Scientist: The target is a bacterial cupin domain: MTARHITWTRDQASGRGEFEGAEFGSEVSIIFTRIDRPGEGPELHRHPYSETFIIRRGTVVFSDGISSFEASAGAVVVVPAGVPHRFTSKSEHLEMIDIHASGNFVTEWLDRPTESSQQAERSHAGHDDWPRQRA

The starting binder is a nanobody: QVQLQESGGGLVQPGGSLRLSCAASAFILSRFGNYWVRQAPEKGLEWVSTISSGDDVTYYKDSVKGRFTVSRDNAKNTLYLQMNSLKPEDAAQYYCATTEFRLATQTDYRGQGTQVTVSS

How does it sit?

Colleague: All structures and binding effects here are computed, not measured. Numbering runs sequentially along each chain rather than by an antibody scheme. Binder Y35, W47, T50, Y59 and F101 gather around the target's R37–P42 loop. Binder K61 and D108 form salt bridges with target E92 and R37 respectively, and CDR3 also reaches the strands carrying target E18 and I31.

Scientist: Y59, in CDR2, rests against target P38, G39 and K90. Would Y59->A be expected to raise or lower binding?

Colleague: Lower it sharply, most likely. No reliable pose emerges, though a methyl group presumably covers far less of the loop than the ring does.

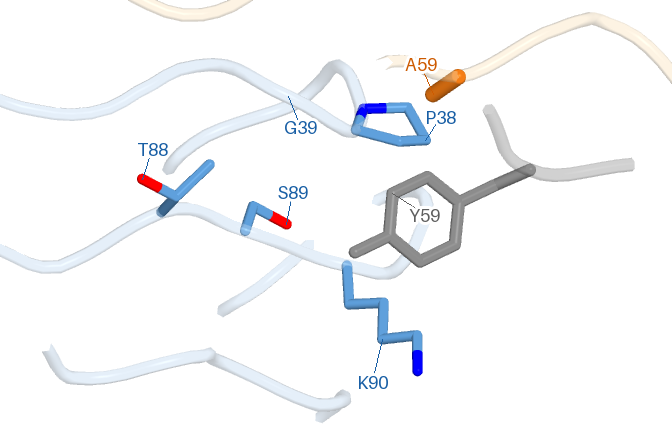
Y59->A near target P38, G39 and K90, with the old side chain gray, the new one orange and target residues blue. Dashes in these pictures mark polar contacts in a single prediction; the text follows the consensus of the predictions, so the two can differ.

Scientist: R31, in CDR1, pairs with target E43 and touches P113, but lies near positively charged R112. Does R31->M strengthen, weaken or preserve binding?

Colleague: Roughly preserves it, by this estimate, so the parent stays. In a shifted pose, methionine meets target R112 and P113, and binder F101's backbone hydrogen-bonds to R112. Losing both an attraction and a repulsion may even out.

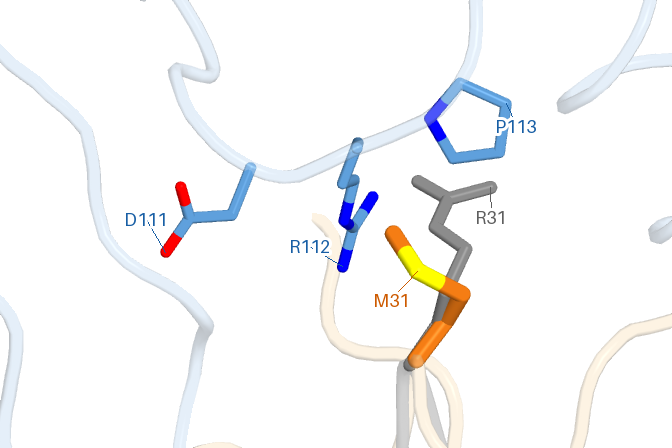
R31->M near target R112 and P113, with the old binder overlaid on the new pose.

Scientist: Is Y59->S, removing the ring from target P38, G39 and K90, expected to enhance or reduce affinity?

Colleague: Expected to reduce it. Serine only grazes P38, and as the pose moves, binder W47 loses target E92 and binder F101 loses target P42. The ring may help seat its neighbours.

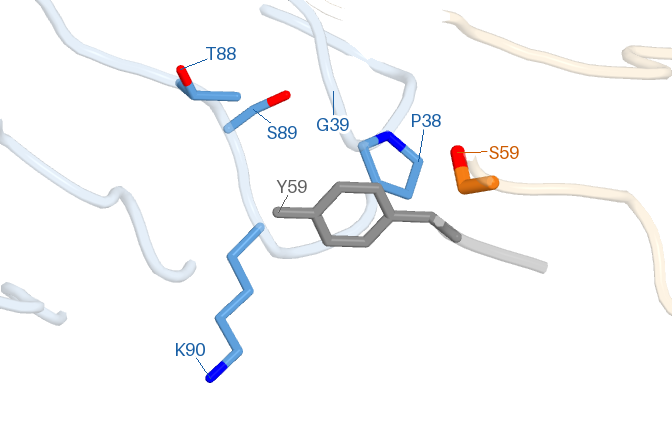
Y59->S beside target P38, G39 and K90.

Scientist: One candidate combines Y59->N, at that same patch, with L103->F in CDR3, where leucine touches target I31 and W109. Would binding rise or fall?

Colleague: Neither; it is predicted to stay about level, and the parent is kept. Asparagine retains only P38, while phenylalanine finds target F105. One mutation may offset the other, but neither is isolated.

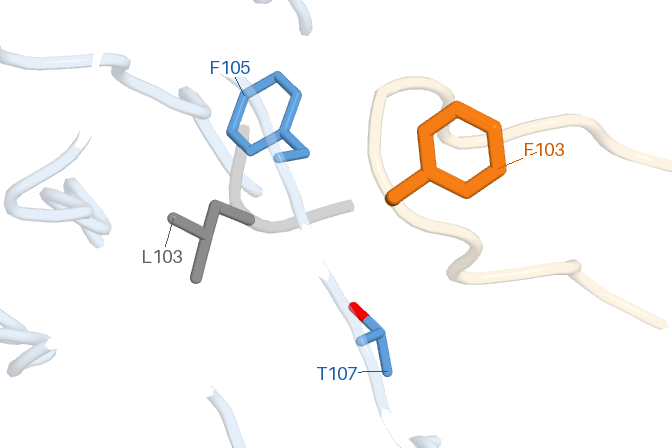
L103->F near target F105 and T107, with the old binder overlaid on the new pose.

Scientist: S53, in CDR2, hydrogen-bonds to target R86, while Y109, in CDR3, has no steady contact. What is your estimate for S53->D with Y109->M?

Colleague: Weaker binding, by this estimate. The pose shifts, with methionine against target W130 and P131. Aspartate forms a salt bridge with R86 but approaches target E43. That repulsion may hurt, though either mutation could be responsible.

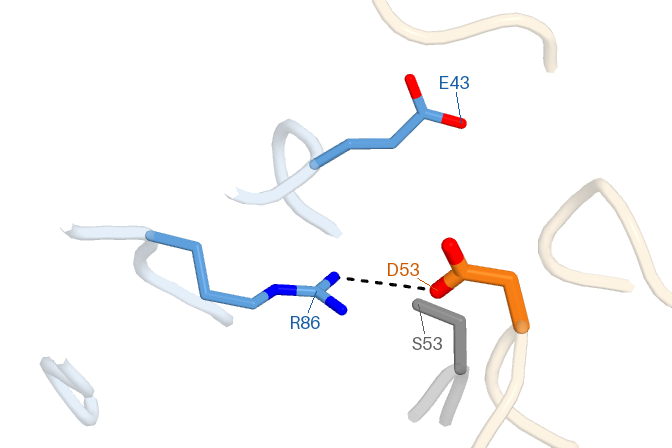
S53->D with target E43 and R86.

Scientist: Is S53->G, removing the hydroxyl that bonds to target R86, expected to enhance or reduce affinity?

Colleague: Expected to enhance it, and this becomes the parent. Glycine only brushes target G39 and R86, so the contacts don't explain the gain. Its flexibility may let CDR2 settle into the altered pose.

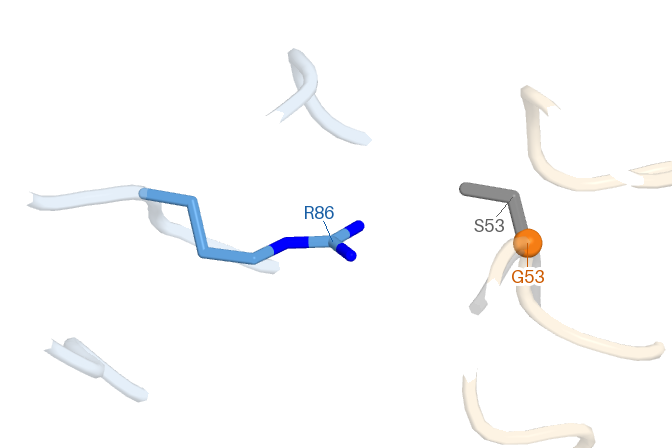
S53->G beside target R86.

Scientist: In this parent, binder L103 lies against target H45, T107 and W109. Would L103->I raise or lower binding?

Colleague: Lower it greatly, the prediction says. Isoleucine meets target F105 instead, and binder Q106 loses its hydrogen bond to target R34's backbone. Branching nearer the backbone may displace CDR3, outweighing new salt bridges elsewhere.

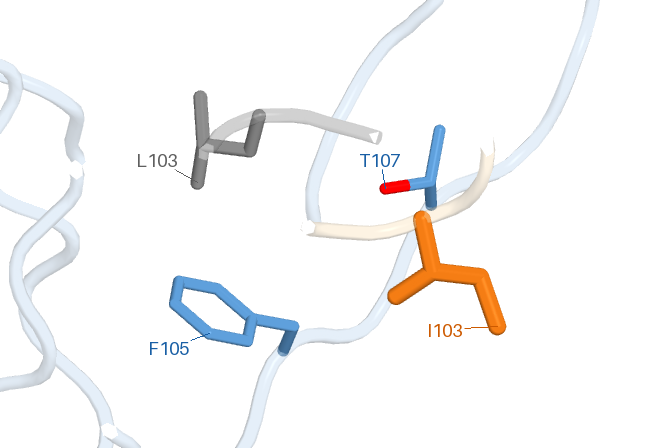
L103->I near target F105 and T107, with the old binder overlaid on the new pose.

Scientist: E100, in CDR3, has no steady target partner. Does E100->I strengthen, weaken or preserve binding?

Colleague: Weakens it considerably, by this estimate. Isoleucine reaches target W130, but the binder shifts, and its W47, S52 and Y59 lose target E92, G39 and K90 respectively. In this parent, the new contact seems to come at the central patch's expense.

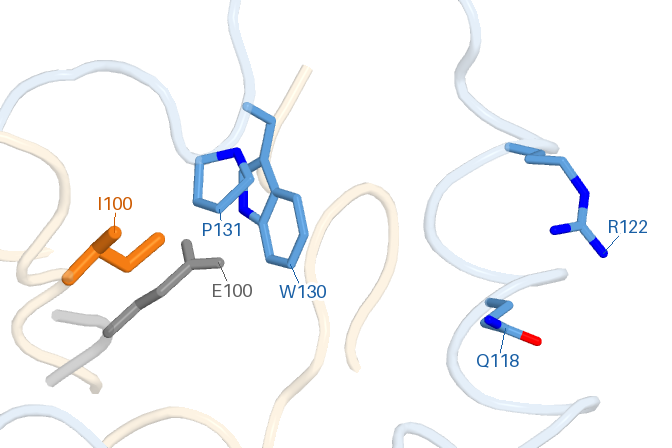
E100->I near target W130 and P131.

Scientist: Binder R31 now touches target E43 and hydrogen-bonds to Q118, while A104, in CDR3, contacts target E18 and I31. Is R31->Y with A104->V affinity-enhancing or affinity-reducing?

Colleague: Expected to be strongly reducing. Tyrosine rests on target P113 and valine adds target F105, but binder F101 loses target I35, and binder Q106 its bond to target R34. Either mutation might be unseating CDR3.

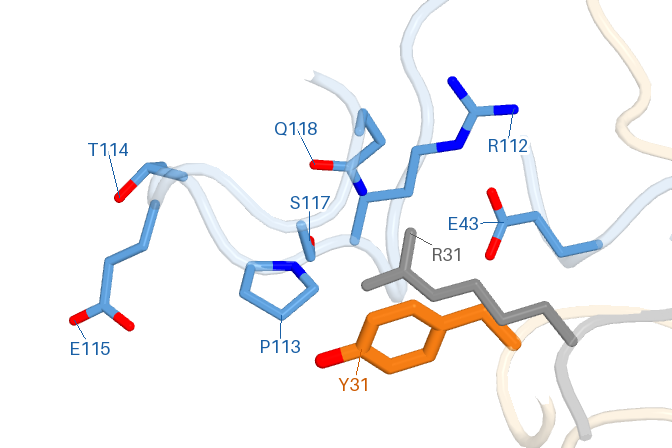
R31->Y among target E43, P113 and Q118.

Scientist: D108, in CDR3, pairs with target R16 in this parent. Would D108->E be expected to raise or lower binding?

Colleague: Raise it, most likely, and it is carried forward with S53->G. The pose adjusts and glutamate forms a salt bridge with target R37. The extra methylene may bring the same charge within easier reach of that loop.

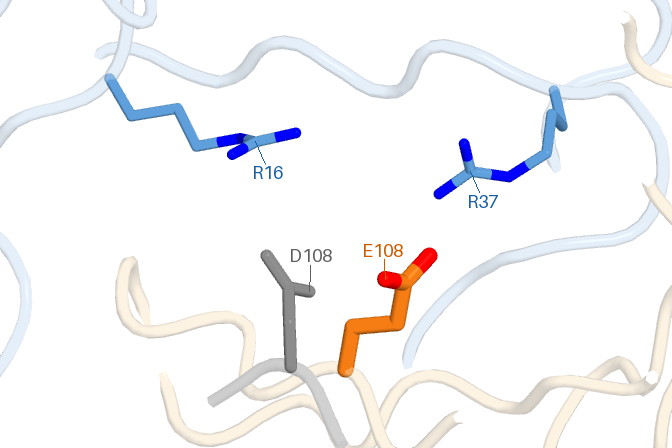
D108->E with target R16 and R37.

Scientist: Binder Y59 still covers target P38, G39 and K90. What is your estimate for Y59->E?

Colleague: Much weaker predicted binding. Glutamate keeps only P38, forms no salt bridge with K90, and binder S52 comes off G39. A charged group is probably a poor cover for proline and glycine.

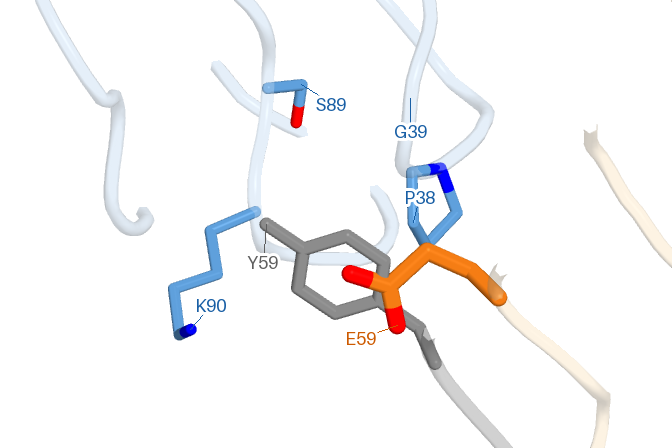
Y59->E beside target P38, G39 and K90.

Scientist: T50, in CDR2, hydrogen-bonds to target P38's backbone and touches P38 and G39. Does T50->L enhance or reduce affinity?

Colleague: It is expected to reduce it. Leucine spreads along target R37 through E40 without that bond, and the pose moves. Its longer reach may crowd the loop.

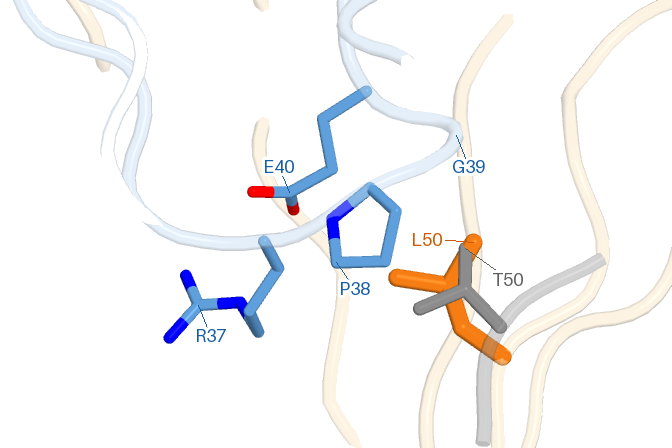
T50->L against target R37, P38, G39 and E40.

Scientist: Q106, in CDR3, hydrogen-bonds to target R16 and the backbone of R34. Would Q106->Y be expected to raise or lower binding?

Colleague: Lower it, most likely. Tyrosine still leans on R16 but makes neither bond, suggesting that glutamine's amide matters more than bulk.

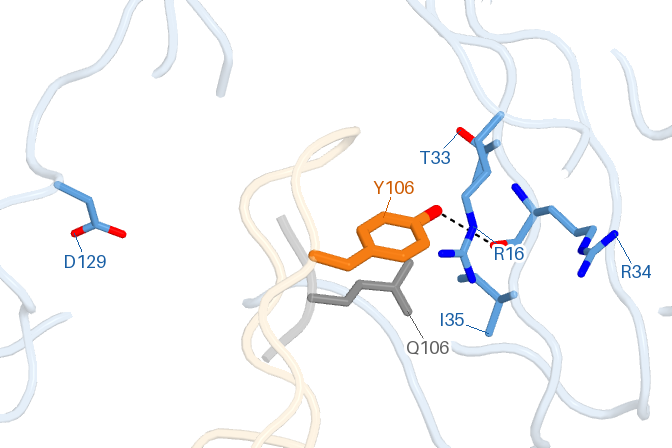
Q106->Y near target R16 and R34.

Scientist: Back at binder T50, with its bond to target P38, does T50->I strengthen, weaken or preserve binding?

Colleague: Roughly preserves it, by this estimate, and threonine stays. Isoleucine contacts target R37 and P38 without the bond, while binder W47 gains a hydrogen bond to target E92. Since leucine also loses the P38 bond, isoleucine's threonine-like branching may be the difference.

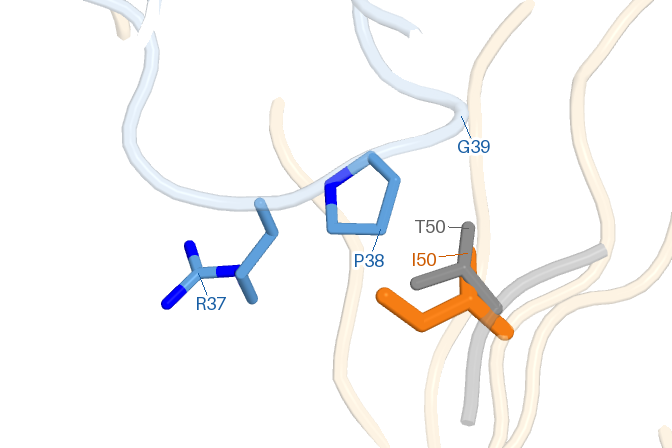
T50->I against target R37, P38 and G39.

Scientist: Binder E100 still lacks a steady partner, and L103 now touches target I31 and F105. Is E100->I with L103->G affinity-enhancing or affinity-reducing?

Colleague: Expected to be enhancing, and both enter the parent. Isoleucine meets target W130, while glycine only skims target E18, I31, R134 and A135. In the new pose, binder R102 pairs with target E43 and lies against target W109, and binder T99 switches its hydrogen bond from target E40 to R37. E100->I alone fares badly in an earlier parent, so glycine may free CDR3 to accommodate it, though D108->E is now present too.

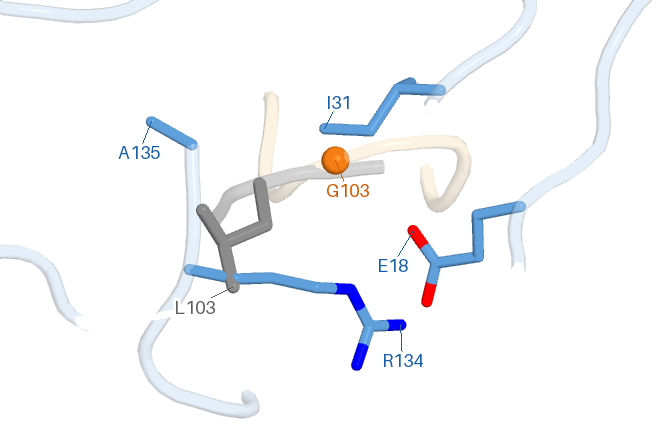
L103->G near target E18, I31, R134 and A135, with the old binder overlaid on the new pose.

Scientist: F101, in CDR3, covers target I35, E40, G41 and P42. Would F101->L be expected to raise or lower binding?

Colleague: Lower it, most likely. Leucine retains I35 and G41 but apparently cannot span the patch as a flat ring does.

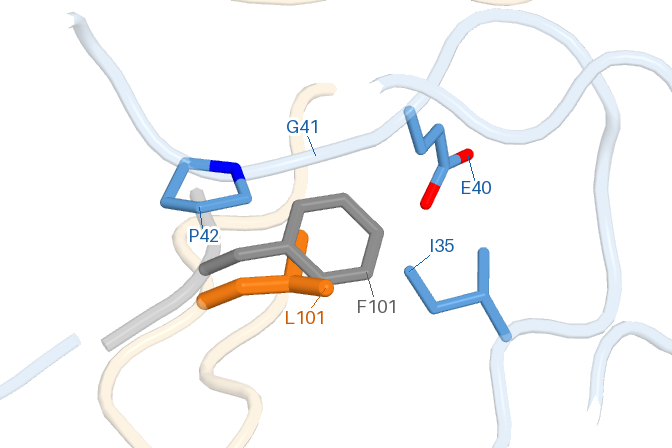
F101->L beside target I35, E40, G41 and P42.

Scientist: Binder A104 now sits against target R16, G17 and E18, its backbone hydrogen-bonding to R16 and E18. What is your estimate for A104->P with F101->I, replacing that same ring?

Colleague: Weaker binding, by this estimate. Isoleucine misses target P42. Proline touches target G17, E18 and I31 but loses both bonds, plausibly because it lacks an amide hydrogen and constrains the backbone. The two costs cannot be separated.

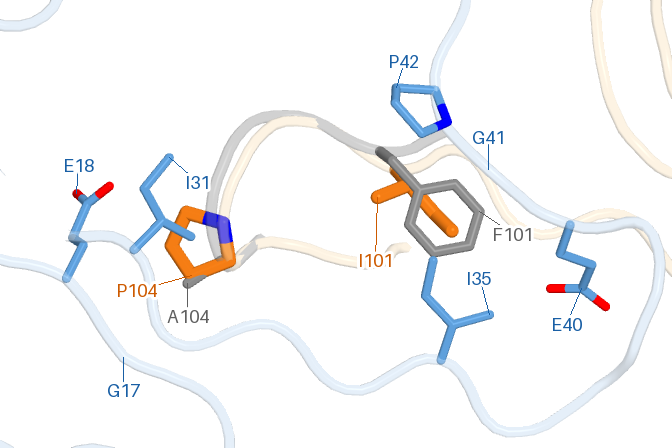
F101->I and A104->P near target G17, E18, I31, I35 and P42.

Scientist: Which candidate ranks highest overall?

Colleague: The one carrying S53->G, E100->I, L103->G and D108->E: QVQLQESGGGLVQPGGSLRLSCAASAFILSRFGNYWVRQAPEKGLEWVSTISGGDDVTYYKDSVKGRFTVSRDNAKNTLYLQMNSLKPEDAAQYYCATTIFRGATQTEYRGQGTQVTVSS

Its predicted binding is far better than the start's, and its interface is modelled with confidence.

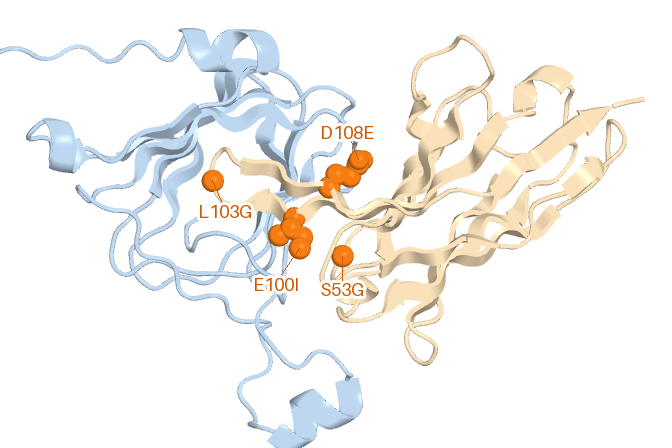
The whole final complex, target pale blue and binder pale orange, with side chains that differ from the start as orange spheres.

Scientist: What does this target want from a binder?

Colleague: The predictions favor a close fit around its R37–P42 loop: aromatic rings at binder positions 59 and 101, a beta-branched side chain at 50, and glutamate at 108. Binder Y35, W47 and K61 support that interface, though no candidate varies them. Along the target's R16–E18 stretch and R34, they favor hydrogen bonds from binder A104's backbone and Q106. They also favor glycine at binder 53, and glycine at 103 together with isoleucine at 100, against target W130.

They disfavor small or acidic replacements for binder Y59, aliphatic ones for F101, leucine at 50, isoleucine at 103 and tyrosine at 106. Added contacts appear to help little when they pull the binder off the central loop.